The target was a nuclease, with the sequence: MRESKIERDFCKYATKSGCIAYKFSSPARRGVPDRLIVCPNGVSFFIEFKNETGNLSVMQLREIQKLRDRGQRVYVCDHKGQAETILDLELTGAV

The starting binder was a nanobody, numbered sequentially along its chain: QVQLVESGGGLAQAGGSLRLSCAASGRTFSNYSMAWFRQPPGKEREFVAAGNWSDGSTYYADSVKGRFTISRDNAKNTVYLQMNSLKPEDTAVYYCAADLYSPGKEAIDYMYWGQGTQVTVSS

All structures, and every judgment of stronger or weaker binding, were computed rather than measured.

Y101G/Y110T, both in the binder's CDR3 loop, was predicted to destabilize the complex. Tyr101 had rested against the target's helical Gln82 and Thr85, while the Tyr110 backbone hydrogen-bonded to target Arg68. The variant could not be placed reliably, possibly because glycine left the helix uncovered. The starting nanobody remained the working design.

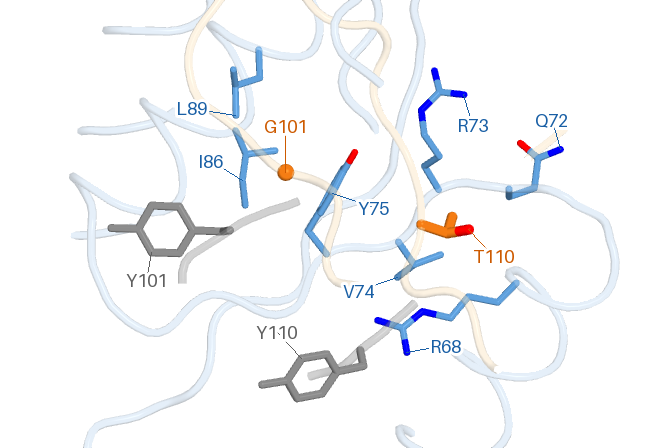
Y101G/Y110T is overlaid on the earlier pose near target Arg68, Tyr75 and Ile86, with old side chains gray, new ones orange and target residues blue. Here and below, any dashes link polar atoms that lie close in one sampled model; a bond that most other predictions lack is treated as absent in the text.

Y101W/M111L gave weaker predicted binding than the working design. It enlarged the ring facing the helix and put a branched side chain in place of flexible Met111, which had lain against target Arg68, Arg73, Val74 and Tyr75. Either shape may have fitted poorly, but no dependable pose emerged to show which.

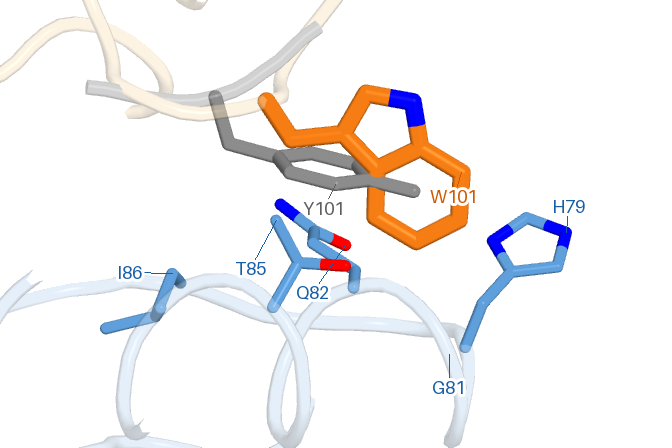
Y101W is shown beside target His79, Gln82, Thr85 and Ile86.

With Y32V/Y101L introduced, predicted affinity fell. Tyr32 in CDR1 had only grazed target Ala94 and Val95, and the new contacts were uncertain. Every variant so far had replaced Tyr101, suggesting that its ring suited the helix, although none had changed it alone.

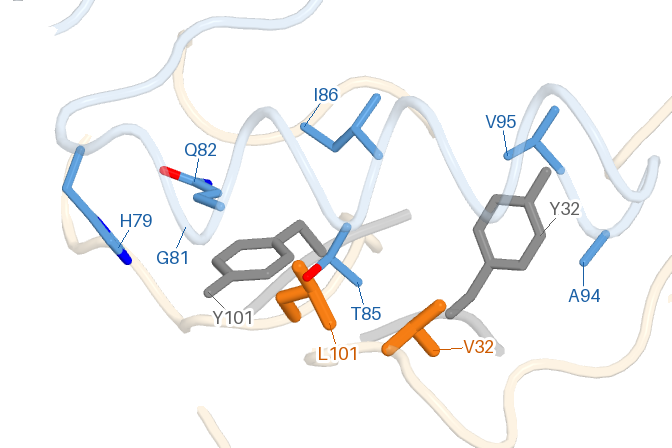
Y32V/Y101L is shown with target Gln82, Thr85, Ala94 and Val95.

L100Y/M111F destabilized the modelled complex. Leu100 in CDR3 had occupied a hydrophobic patch formed by target Tyr75, Leu89 and Val95. Rigid rings may have crowded this patch or the strand beside binder position 111, though the variant's placement was unresolved.

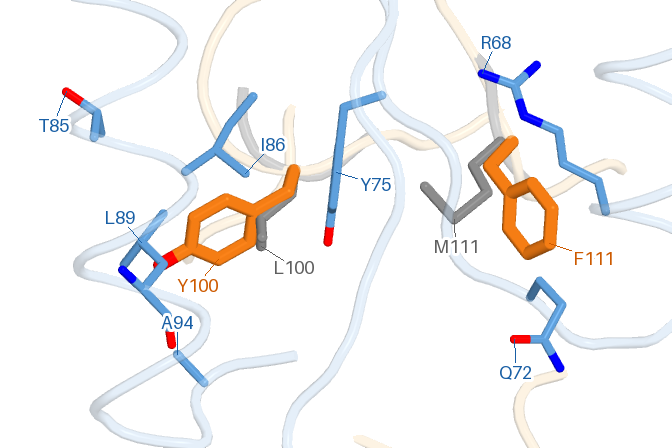
L100Y/M111F is overlaid on the earlier pose near target Arg68, Tyr75 and Leu89.

R27I, in CDR1, was predicted to bind far more strongly and became the working design. Arg27 had contacted target Val95 and hydrogen-bonded to the backbones of Gly93 and Val95. Ile27 only brushed Val95, but its neighbour Thr28 now lay against target Ala94 and hydrogen-bonded to the Val95 backbone, partly through its own main chain. The benefit therefore seemed indirect, with the loop settling differently against the target's C-terminal tail.

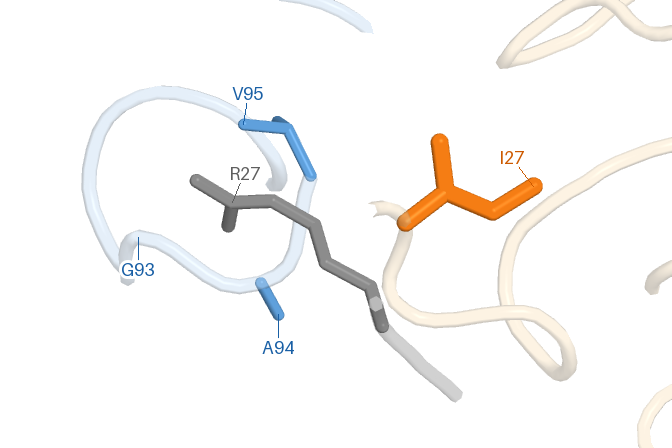
R27I is shown beside target Gly93, Ala94 and Val95.

With L100F/E106T/Y112F in CDR3, computed affinity fell sharply. Phe100 kept target Ile86 and Leu89 and gained a backbone hydrogen bond to Gln82, but lost Tyr75 and Val95, which now met binder Phe112. Thr106 gave up a marginal contact with target Lys50, and binder Thr28 released the tail. The larger residue at 100 may have forced this rearrangement.

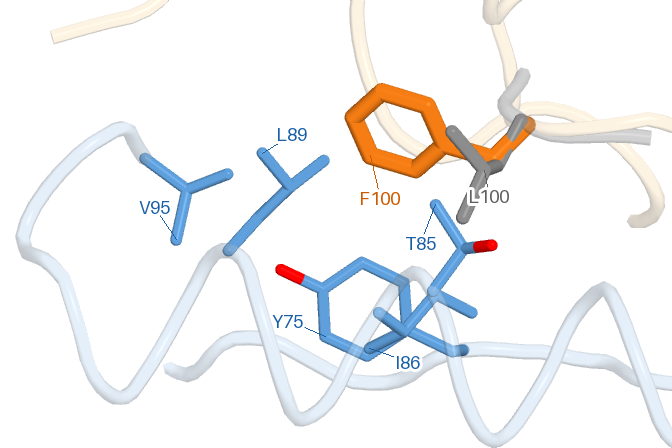
L100F is shown near target Tyr75, Ile86, Leu89 and Val95, with the old binder overlaid on the new pose.

T28F/L100F was predicted to destabilize the complex greatly. It replaced both the threonine holding the tail and the leucine in the hydrophobic patch, and yielded no trustworthy pose. An aromatic residue at 100 had again accompanied a loss, though never as a single mutation.

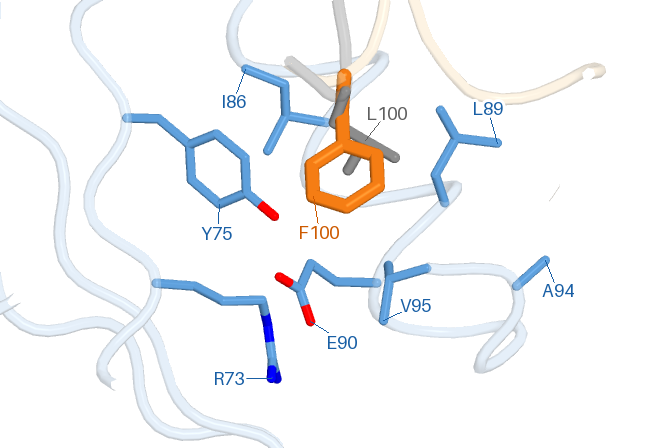
L100F is overlaid on the earlier pose among target Tyr75, Ile86, Leu89 and Val95.

I27A/I108T was far weaker than the working design in predicted binding. Ile108 in CDR3 had nestled among target Leu56, Leu61 and Ile64, with its backbone bonded to Arg68. The new contacts could not be assigned, but polar threonine probably suited that cluster poorly, and alanine may have given CDR1 less support.

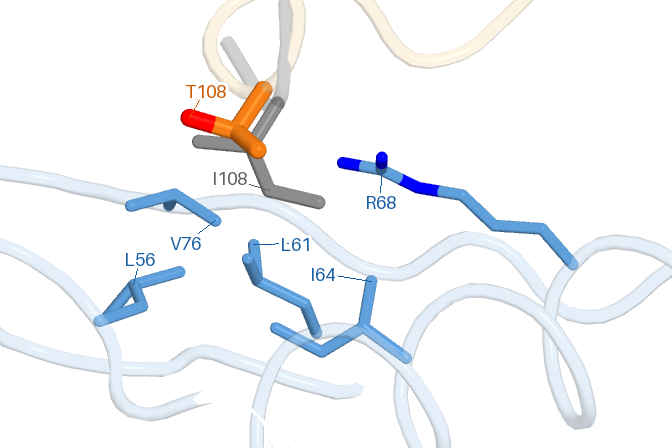
I108T is shown with target Leu56, Leu61, Ile64 and Arg68.

With N31K alone, in CDR1, predicted affinity dropped steeply. Lysine preserved the contact with target Leu89 but lost asparagine's hydrogen bond to the Ala94 backbone, and binder Thr28 lost its bonds to target Val95. The short amide apparently helped position the tail in a way that a long, charged side chain could not.

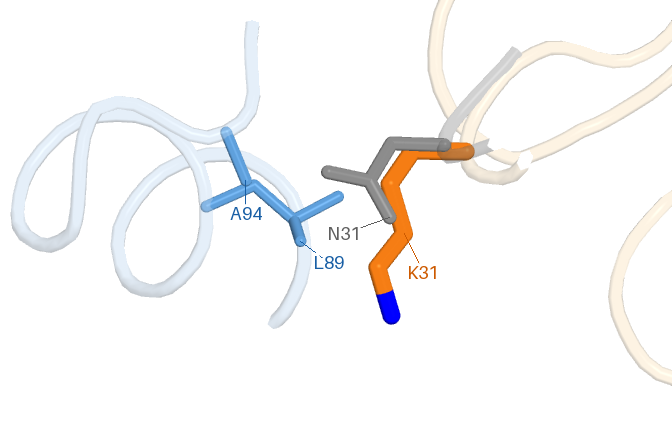
N31K is shown beside target Leu89 and Ala94.

I27V/W53D strongly destabilized the modelled complex. Val27 skimmed target Val95 much as isoleucine had, while Asp53 in CDR2 lost tryptophan's light contact with target Thr85. These direct changes were small, but the hydrogen bonds from Thr28 to the tail disappeared again, suggesting that peripheral residues helped hold CDR1 in place.

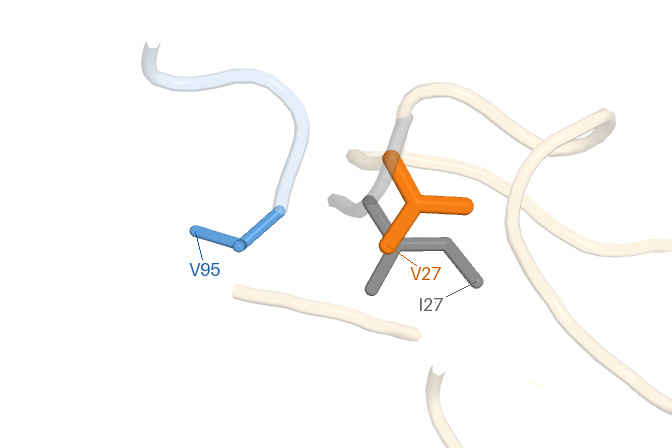
I27V is shown next to target Val95.

T28Q/Y101E was predicted to bind far more weakly, so the working design still carried only R27I. In that design, Tyr101 hydrogen-bonded to target His79 and lay across His79, Gln82, Thr85 and Ile86. Glutamate was probably a poor substitute on this partly nonpolar surface, but Thr28 was also gone, and no reliable structure separated the effects.

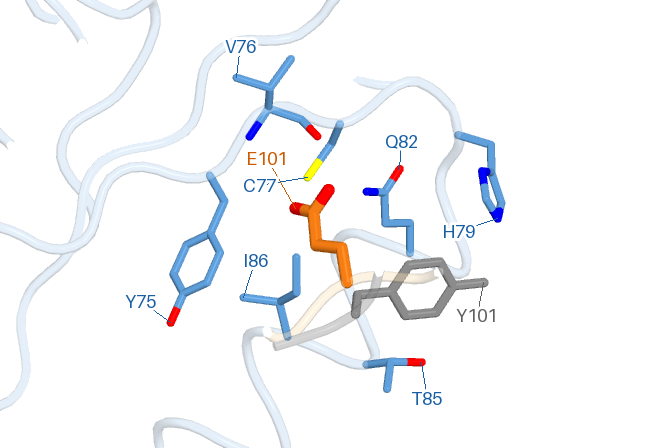
Y101E is overlaid on the earlier pose near target His79, Gln82, Thr85 and Ile86.

With D109H/M111Q in CDR3, predicted affinity rose, and both mutations were kept. His109 exchanged aspartate's salt bridge to target Lys50 for packing against Val76 and a hydrogen bond to its backbone. Gln111 retained methionine's contacts with target Arg68 and Arg73, gave up packing against Val74 and Tyr75, and hydrogen-bonded to Arg68 and the backbones of Gln72 and Val74. Together they appeared to satisfy exposed polar groups along the target's strand.

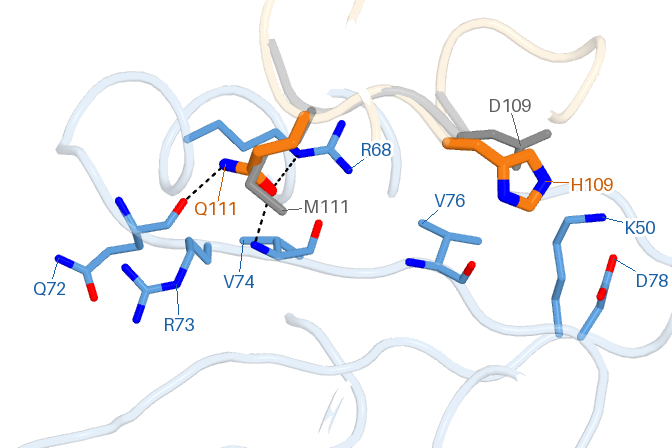
D109H/M111Q is shown with target Lys50, Arg68, Gln72, Val74 and Val76.

Y32H/I108V greatly destabilized the predicted complex and was discarded. Tyr32 had by now settled against target Val95, whereas histidine scarcely reached the tail. Val108 traded target Ile64 for Val76 and kept its other contacts. Binder Thr28 and Asn31 each lost a hydrogen bond to the tail, and Asn31 replaced Thr28 against target Ala94, pointing to a loosened CDR1.

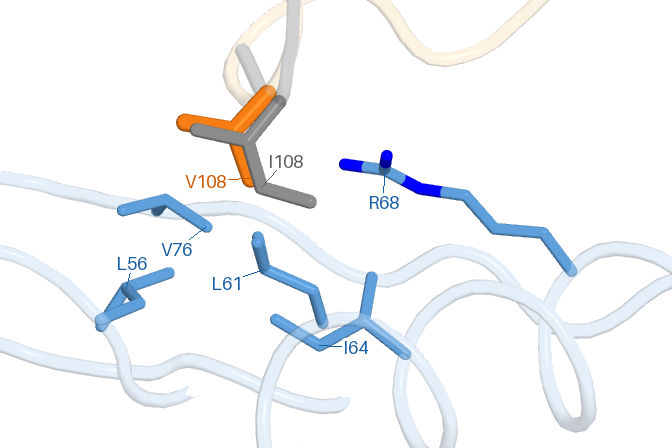
I108V is shown among target Leu56, Leu61, Ile64 and Val76.

T28Y/P103A/I108V was stronger in predicted binding and became the working design. Tyr28 covered target Val95 as well as Ala94, and bonded to the Val95 backbone through its main chain. Neither proline nor alanine at CDR3 position 103 made a lasting target contact. Val108 made the same trade as before, so valine was evidently tolerable, and Y32H was the likelier cause of the preceding loss.

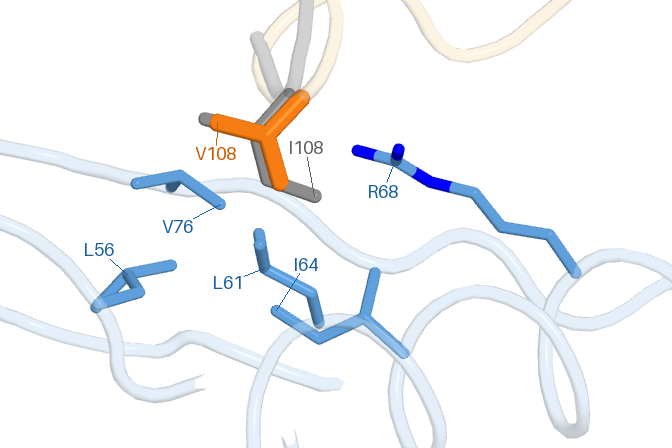
I108V is shown with target Leu56, Leu61, Ile64, Arg68 and Val76.

With N52S/D99G introduced, computed affinity fell. Position 52 in CDR2 had no persistent target contact before or after, and Gly99 lost only a glancing one with target Tyr75. However, binder Gln111 shifted toward Tyr75, losing its packing against target Arg68 and Arg73 and its bond to Val74. Glycine may have made the base of CDR3 too flexible.

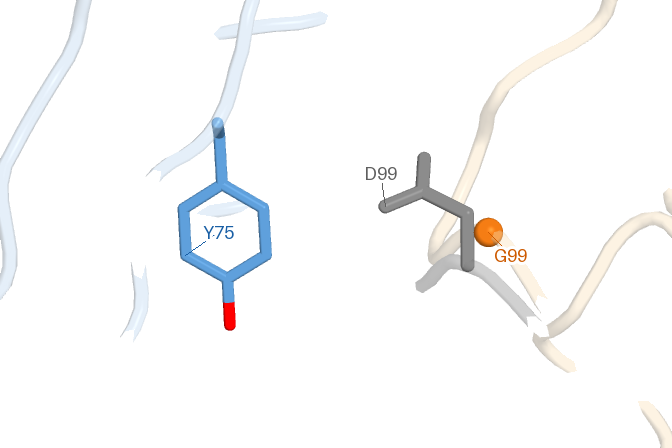
D99G is shown beside target Tyr75.

Y28T/H109Y was predicted to stabilize the complex and was retained. Tyr109 gave up histidine's bond to the target's Val76 backbone but still touched that residue, while lying against Lys50 and hydrogen-bonding to Lys50 and Asp78. The restored Thr28 lost packing against target Val95 but kept the main-chain bond and the Ala94 contact. Tyrosine's longer reach at 109 was a plausible explanation, though it was not tested alone.

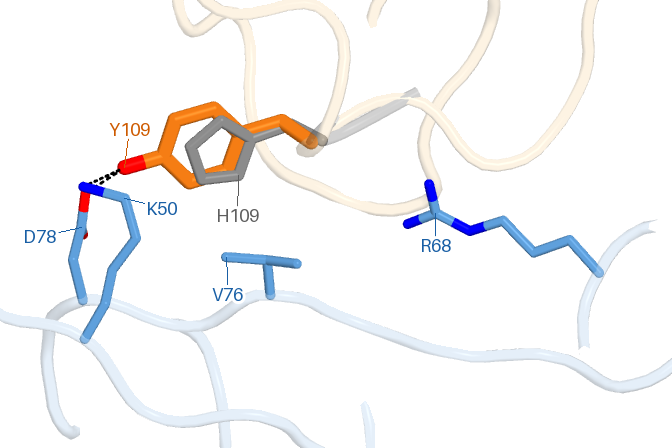
H109Y is shown with target Lys50, Arg68, Val76 and Asp78.

This variant, R27I/P103A/I108V/D109Y/M111Q relative to the start, was the best overall and was predicted to bind far more strongly than the starting nanobody. Its sequence was: QVQLVESGGGLAQAGGSLRLSCAASGITFSNYSMAWFRQPPGKEREFVAAGNWSDGSTYYADSVKGRFTISRDNAKNTVYLQMNSLKPEDTAVYYCAADLYSAGKEAVYYQYWGQGTQVTVSS

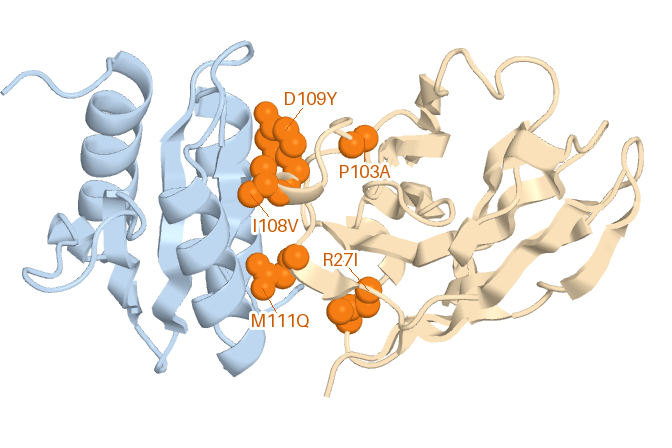
The whole final complex is shown with the target pale blue, the binder pale orange and side chains that differ from the start as orange spheres.

Overall, the predictions favored a CDR3 that matched both the nonpolar and the polar parts of this target. Leu100 filled the patch around target Tyr75, Ile86, Leu89 and Val95, and valine or isoleucine at 108 met the cluster around Leu56 and Leu61. Tyrosines at 101 and 109 combined packing with hydrogen bonds, the former to target His79 and the latter to Lys50 and Asp78. Gln111 offered an amide to the target's backbone and to Arg68, which also bonded to the binder's main chain at 108 and 110.

In CDR1, the predictions favored a firm hold on the target's Ala94 and Val95, with isoleucine at 27, a main-chain hydrogen bond from threonine or tyrosine at 28, asparagine at 31 and tyrosine at 32. They disfavored arginine at 27 and lysine at 31. On the less certain evidence of combined mutations, they also disfavored aromatic residues at 100, replacement of Tyr101, a polar residue at 108, glycine at 99, and peripheral changes that loosened CDR1 from the target's tail.